Researcher: The target is an Activator of Hsp90 ATPase homologue 1/2-like C-terminal domain-containing protein from Actinomycetes: MEDRRQGITELELGTITRTMEIAAPPEIVYEVLSTPGHLVKWWPDGADFTPQAGEIGTLTFGETSACGHAETVPMAVVEADPPQRFAFRWVYDADASAEPGSSLLVTFDIRPGEAEQSSVVTMTEAGFRERGWSEASVQAEYEDHVHGWTTYLPRLTSYAETLVSAA

The starting design is a 74-residue minibinder: MSERQRRDYRVARRRLAELERRGIIPPYSPDGSRSVEFDFWRSLDGSRKIVIVVTYRSPSGETFTQRYTVDDLQ

Structure prediction before any mutation:
């Protein structure tokens, strides 16, 4: 019999959490996350939004499959509290709304790091269990997104740090 | 159901039939039951994923689930 831990795993919570140190001050990190022109340097191929709570915008992804079609999905800004927090929902389907069960909530929390001009950034993506899918499907999407954030978060770090040296 | 959803299901059903013909997904469990779901999500790179989720249930009620990911755009 497998020895099970008593706590609740991130998968059971339907939440991905990643913490990183970035050699850039919180204000720069916030701008990288909340400015469409910066966001496209590390994640989507296109972005169009106003970084203010309640605003609806879009993210655009170019060719990512054999079809070669660019796709645009809704993105809703949930919180914009510079320089400490930026949060948004991005939608599974272009026909869907940015509500629980049809979108995932991404939250970035930013605090000063120990070193001068550094930050500690915590990313959370939540909502994997809100669609009412089977356990197998929840796990599949969750694991795919864990892999995705493992790919893209280092790009966020690298890009933000280049902005400090350019200043 | 939206037109995109209808298209997604058509693609998923076609892929399931192909995998069954190739013997990759057994079409039936002779000592139990099989159920199939189709799930669609978006990866962080923006690509759509079609996942065929097959659950085999033994006569004793034990389950075993397999996932088969297919590209959803053609």
């Amino acid at each position: 019999m497998e020895d099970r831990r008593q706590g609740i795993t991130e998968l059971e919570l339907g939440t991905i959490t990643r913490t990183m140190e970035i050699a850039a001050p919180p204000e720069i990190v916030y701008e990288v996350l909340s400015t469409p022109g910066h966001l496209v340097k590390w994640w989507p191929d296109g972005a169009d939004f106003t970084p203010q709570a309640g605003e609806i915008g879009t993210l655009t992804f170019g060719e990512t499959s054999a079809c070669g079609h660019a796709e645009t999905v809704p993105m809703a800004v949930v919180e914009a509290d510079p320089p400490q927090r930026f949060a948004f929902r991005w939608v599974y389907d272009a026909d869907a709304s940015a509500e629980p069960g049809s979108s995932l909530l991404v939250t970035f929390d930013i605090r000063p790091g120990e070193a001068e001009q550094s930050s500690v950034v915590t990313m959370t993506e939540a909502g994997f269990r809100e669609r009412g899918w089977s356990e197998a499907s929840v796990q599949a999407e969750y694991e795919d997104h864990v892999h995705g954030w493992t790919t893209y978060l280092p790009r966020l770090t690298s890009y933000a740090e280049t902005l400090v040296s350019a200043a | 159901m939206s037109e995109r959803q209808r298209r997604d299901y058509r693609v998923a059903r076609r892929r399931l039939a192909e995998l069954e013909r190739r013997g990759i997904i057994p079409p039936y469990s002779p000592d139990g039951s099989r159920s199939v779901e189709f799930d669609f999500w978006r990866s962080l790179d923006g690509s759509r994923k079609i996942v065929i989720v097959v659950t085999y249930r033994s006569p004793s009620g034990e389950t075993f689930t397999q996932r088969y990911t297919v590209d959803d755009l053609q």

Where do they meet?

Modeller: The binder's first strand and the following loop lie against a helical stretch of the target, from Ala136 to Tyr152, and the target's nearby Trp43, Trp90, Tyr92 and Trp133. All structures and binding effects here are computed, not measured.

Researcher: The first step is Asp45Leu + Lys49Arg. Binder Asp45, in that loop, rests on target Tyr152, while Lys49 in the second strand grazes target Tyr92 and Asp144. How does predicted affinity compare with the start?

Modeller: It falls far short, with no reliable pose. The loop may need a small polar residue there, but either replacement could be responsible.

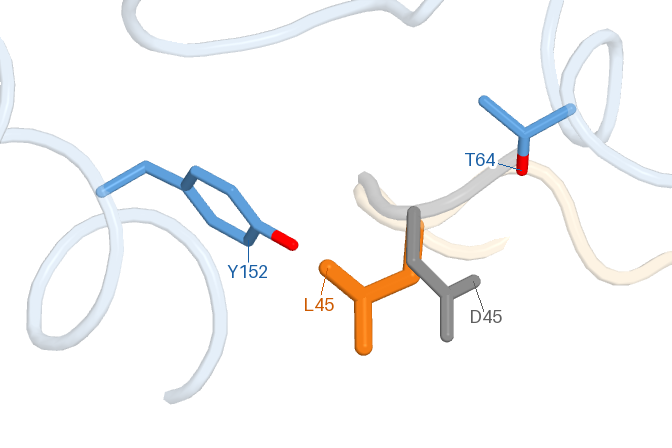
Asp45Leu, with the old side chain gray, the new one orange, and target Thr64 and Tyr152 blue. In every panel, a dashed line is a polar contact in that particular model; a bond that most other predictions lack is treated as absent in the text.

Researcher: Ser43Tyr changes a first-strand serine that hydrogen-bonds to target Asp144. Is modelled binding tighter or looser?

Modeller: Much looser than the start, and the binder cannot be placed with confidence. A bulky ring probably cannot put its hydroxyl where serine's sits.

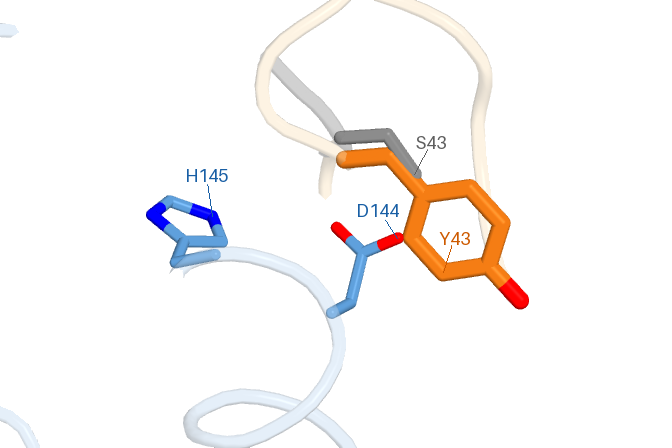
Ser43Tyr beside target Asp144 and His145.

Researcher: In Phe40Ile + Gln74Met, the first-strand phenylalanine lies against target Tyr92, and the terminal glutamine has no lasting contact. Is predicted binding diminished?

Modeller: No, it is about the same. Binder Ile40 brushes target Trp133 and Met74 meets target Cys67, with no net benefit, so the start is kept.

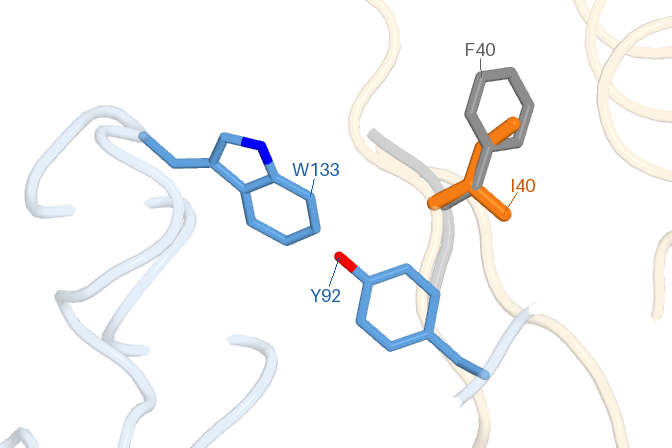
Phe40Ile with target Tyr92 and Trp133.

Researcher: Phe40Ala + Leu44Phe changes that phenylalanine and a loop leucine. Binder Leu44 nestles among target Trp43, Trp90, His145, Gly148, Trp149 and Tyr152, its backbone hydrogen-bonded to that Trp43. How does the pair compare?

Modeller: Expected affinity is far below the start's, and no dependable pose emerges. Phenylalanine may crowd the pocket, though the alanine could also contribute.

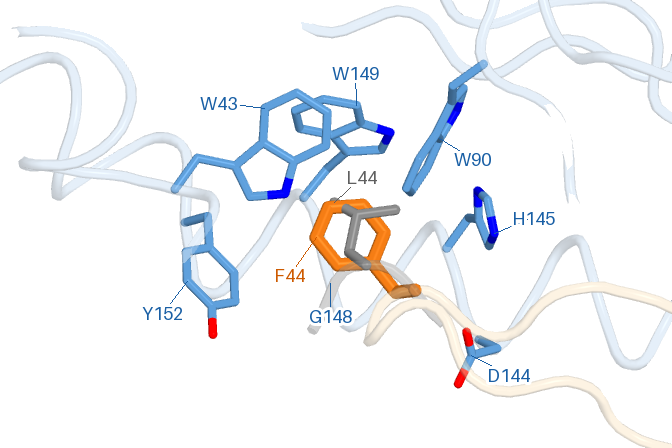
Leu44Phe among target residues including Trp43, Trp90 and Trp149.

Researcher: Leu73Val shortens a residue in the binder's tail with no stable target contact. Tighter or looser?

Modeller: Neither; it is predicted to bind about as well. Valine finds no partner either. Contacts shift elsewhere, including loss of binder Arg4's salt bridge to target Asp93, which suggests that bridge is dispensable.

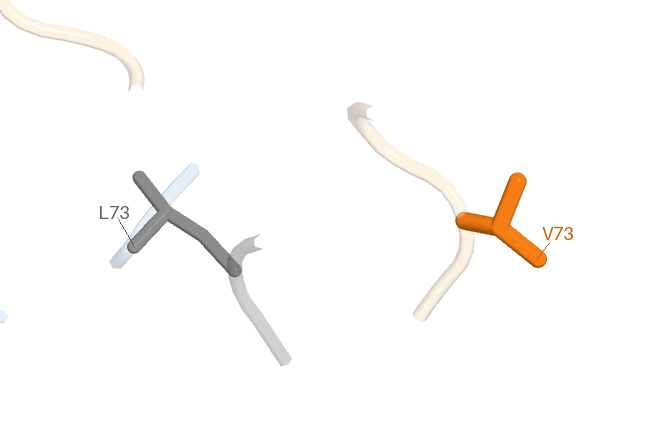
Leu73Val, with the old binder laid onto the new pose and no target residue near enough to draw.

Researcher: Leu44Ala trims the leucine in the target's aromatic pocket. Is binding diminished?

Modeller: Yes, greatly in the prediction, which gives no trustworthy pose. A lone methyl group probably leaves too much of the pocket empty.

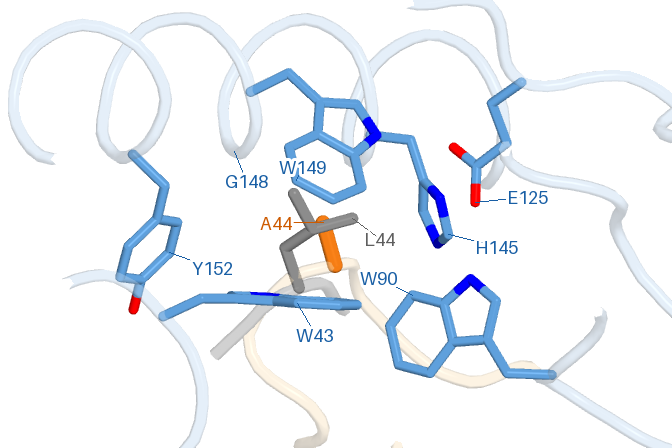
Leu44Ala with target residues including Trp43, Trp90 and Tyr152.

Researcher: Leu44Ile puts an isomer of leucine at the same pocket position. How does it compare with the start?

Modeller: It matches it closely in computed affinity. Isoleucine keeps the backbone hydrogen bond and the same packing partners, so the pocket seems to tolerate different branching at equal size.

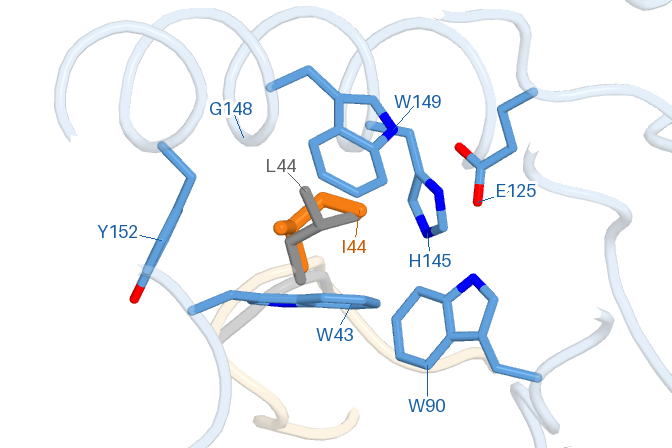
Leu44Ile with target residues including Trp43, His145 and Trp149.

Researcher: Leu44Ile + Leu73Lys pairs that pocket replacement with a positive charge in place of the unengaged tail leucine. Tighter or looser?

Modeller: Neither, by prediction. Isoleucine again holds the pocket contacts, Lys73 skims target Cys67, and binder Arg42 loses its packing against target Val73. The start remains the best design so far.

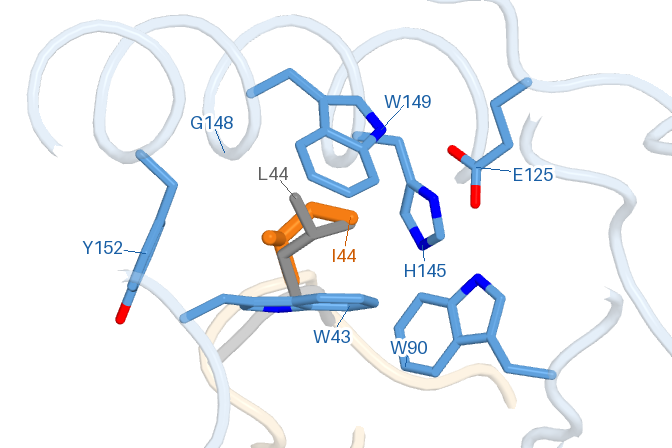
Leu44Ile with target residues including Trp90, Gly148 and Tyr152.

Researcher: Trp41Ile + Leu44Asn changes the pocket leucine and a first-strand tryptophan. That ring touches target Tyr92, Trp133, Ala140, Glu141 and Asp144, hydrogen-bonding to the aspartate. Is modelled binding diminished?

Modeller: Yes, severely, and the pose is uncertain. Burying an amide in a hydrophobic pocket and removing a broad ring could both be costly, but this step cannot separate them.

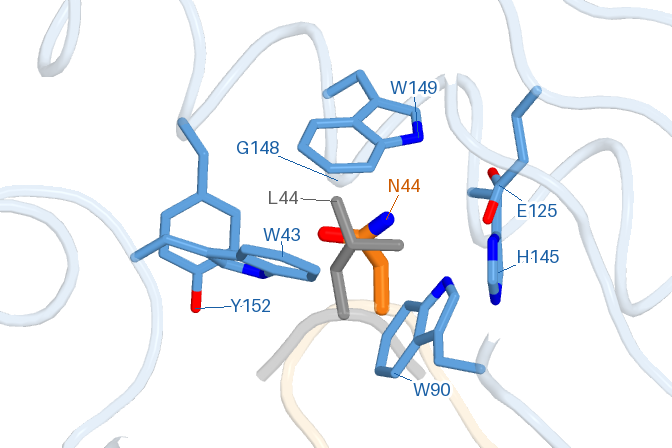
Leu44Asn with target residues including Trp43, Trp90 and Trp149.

Researcher: Phe40Met swaps the ring lying on target Tyr92 for a flexible chain. How does it compare?

Modeller: Predicted affinity stays close to the start's. Methionine only grazes target Tyr92 and Trp133, so firm packing here appears unnecessary.

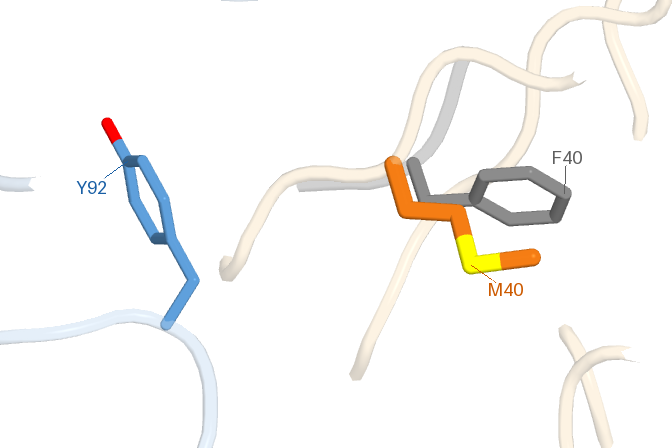
Phe40Met beside target Tyr92.

Researcher: Leu44Phe + Ser47Gln alters the pocket leucine and a second-strand serine with no persistent target contact. Tighter or looser?

Modeller: Looser in the prediction, with no convincing pose. Both variants carrying Phe44 lose ground, which fits an oversized ring, although neither tests it alone.

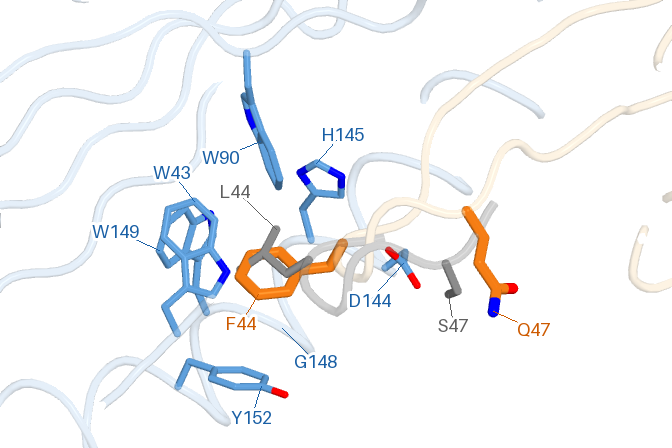
Leu44Phe + Ser47Gln with target residues including Trp43, His145 and Tyr152.

Researcher: Phe40Ile now comes alone, replacing the ring against target Tyr92. Is binding diminished?

Modeller: No, it is expected to be about unchanged. Isoleucine lightly touches target Tyr92 and Trp133. Binder Gln5 gains contact with target Asp93, and binder Arg42 trades target Val73 for Trp90. Position 40 again looks tolerant.

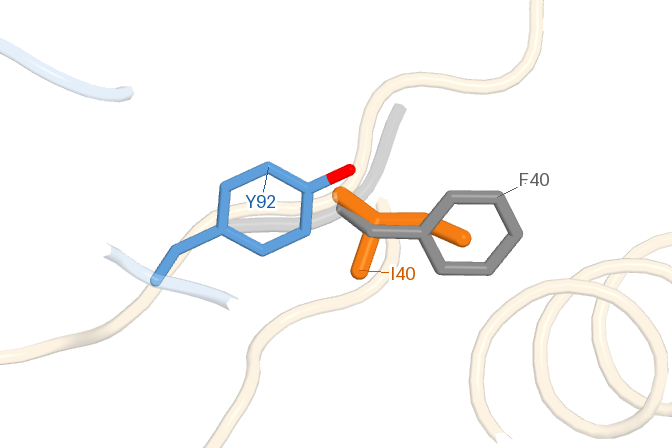
Phe40Ile beside target Tyr92.

Researcher: Leu44Pro puts a cyclic residue where leucine fills the aromatic pocket. How does it compare?

Modeller: It roughly equals the start in modelled affinity. Proline keeps the backbone bond to target Trp43 and packs against target His145, Gly148, Trp149 and Tyr152, though no longer against Trp43 or Trp90. Its rigidity may steady the loop and offset the lost packing, as alanine could not.

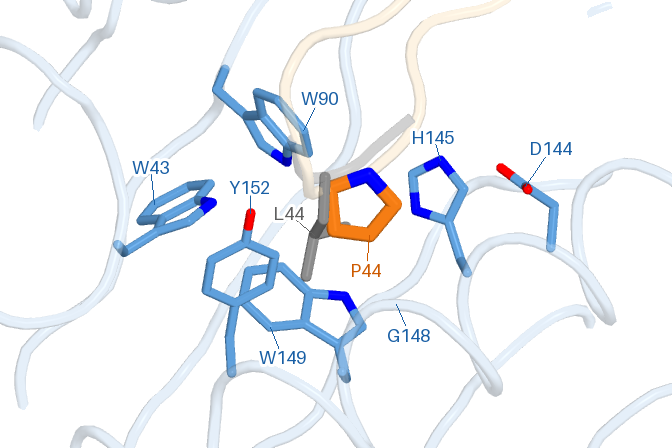
Leu44Pro with target residues including His145, Gly148, Trp149 and Tyr152.

Researcher: Gly46Ser adds a side chain at the start of the second strand, where glycine just reaches target Phe61 and Glu71. Tighter or looser?

Modeller: Far looser than the start, as computed, and without a reliable pose. The turn may need backbone angles that favor glycine, or there may be no room for a side chain.

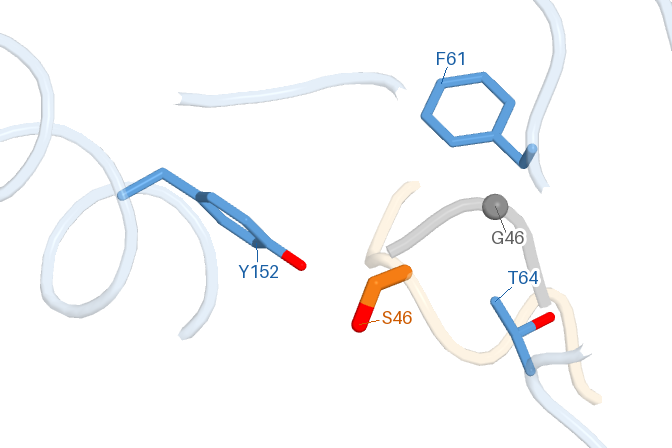
Gly46Ser laid onto the earlier design's pose, with target Phe61, Thr64 and Tyr152.

Researcher: Asp39Asn neutralizes a first-strand residue that lies against target Trp133 and Ser137 and hydrogen-bonds to that serine. Is predicted binding diminished?

Modeller: No, it is greatly enhanced, making this the best design so far. Asn39 keeps those contacts and adds a hydrogen bond to target Trp133. Binder Glu37 gains hydrogen bonds to target Ser137 and the Ser134 backbone, while binder Ser2 loses its bond to target Asp95. An amide can donate as well as accept hydrogen bonds, which probably suits this network.

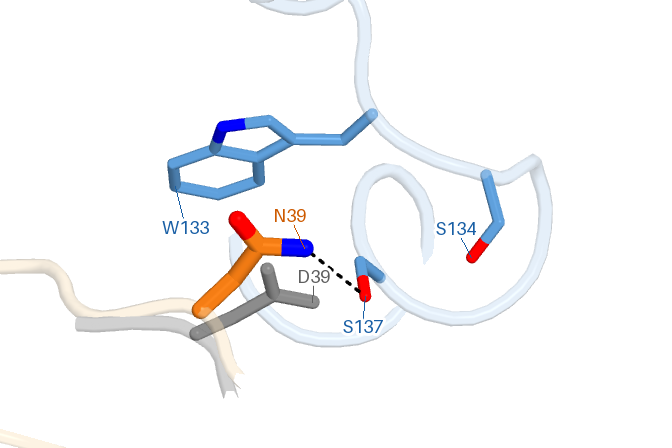
Asp39Asn with target Trp133, Ser134 and Ser137.

Researcher: With Asn39 carried forward, Ser43Gln lengthens the residue hydrogen-bonded to target Asp144. How does it compare with the best design so far?

Modeller: It falls far short in predicted affinity. Glutamine touches target Asp144 without the hydrogen bond, and binder Glu37 loses packing on target Ser134. A new salt bridge from binder Lys49 to Asp144 does not make up the difference. As with tyrosine, serine's short reach seems to be what is missing.

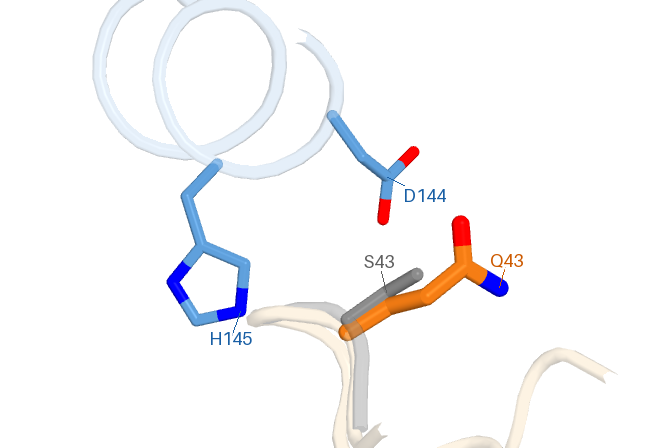
Ser43Gln beside target Asp144 and His145.

Researcher: Arg4Tyr changes a first-helix arginine that, in the Asn39 design, forms a salt bridge with target Glu71. Tighter or looser?

Modeller: Neither; expected binding is about the same. Tyrosine rests on target Ala94 instead, so the bridge seems to matter little. The replacement is not kept.

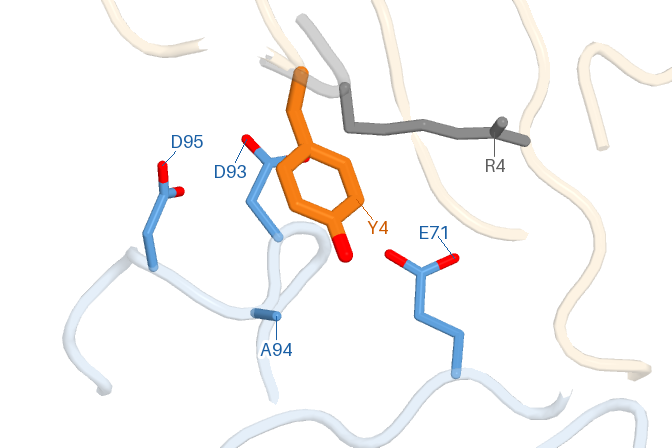
Arg4Tyr with target Glu71, Asp93, Ala94 and Asp95.

Researcher: Trp41Phe + Arg42Leu changes first-strand neighbors in the Asn39 design. Trp41 contacts target Tyr92, Trp133, Ala140 and Glu141, and both packs and hydrogen-bonds with Asp144. Arg42 lies against target Phe61, Glu71 and Tyr92, with a salt bridge to Glu71, a hydrogen bond to Tyr92's backbone and another from its own backbone to target His145. Is binding diminished?

Modeller: No, it is predicted to improve, and both replacements are kept. Phe41 gives up Tyr92 and the hydrogen bond but retains the other packing. Leu42 keeps only the backbone bond and now packs against target Val73 and Trp90, while binder Arg48 meets target Glu71. A better hydrophobic fit may outweigh the lost polar contacts, but neither replacement can be credited alone.

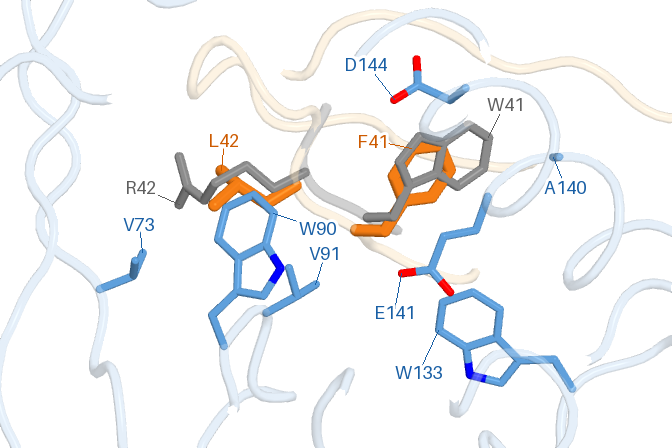
Trp41Phe + Arg42Leu with target residues including Val73, Trp90, Trp133 and Asp144.

Researcher: Which design is best overall?

Modeller: The one carrying Asp39Asn + Trp41Phe + Arg42Leu, which has a confidently modelled interface and far better predicted binding than the start: MSERQRRDYRVARRRLAELERRGIIPPYSPDGSRSVEFNFFLSLDGSRKIVIVVTYRSPSGETFTQRYTVDDLQ

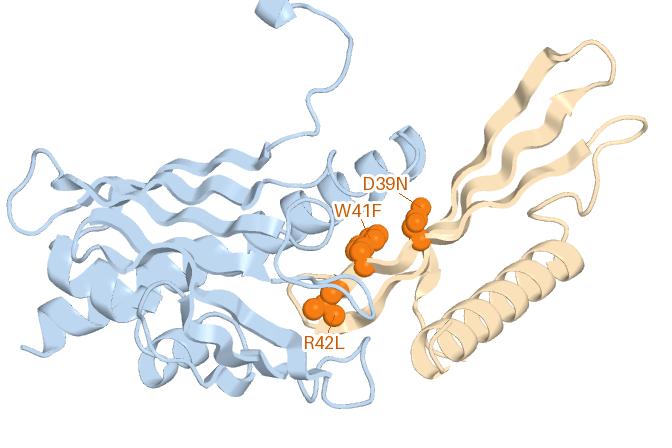
The whole final complex, with the target pale blue, the binder pale orange and the side chains that differ from the start as orange spheres.

Researcher: What does this target want from a binder?

Modeller: The predictions favor an interface carried by the first strand and its loop. At one end, binder Glu37 and a neutral amide at 39 hydrogen-bond to the target's Trp133, Ser134 and Ser137 patch. Next come an aromatic ring at 41 and an aliphatic chain at 42, favored together as phenylalanine and leucine, and a small hydroxyl at 43 for target Asp144. Position 44 needs a medium-sized nonpolar residue for the aromatic pocket, with leucine, isoleucine and proline all serving. In support, binder Val51 and Val53 lie on the target helix and binder Arg67 pairs with target Glu143, though no step tests them.

The predictions argue against long or bulky side chains at binder position 43, alanine at 44 and serine in place of Gly46. Phenylalanine or asparagine at 44 and leucine at 45 also look risky, though only from paired replacements. Binder positions 4, 73 and 74 accept the replacements tried, as 40 accepts isoleucine or methionine, with no predicted gain.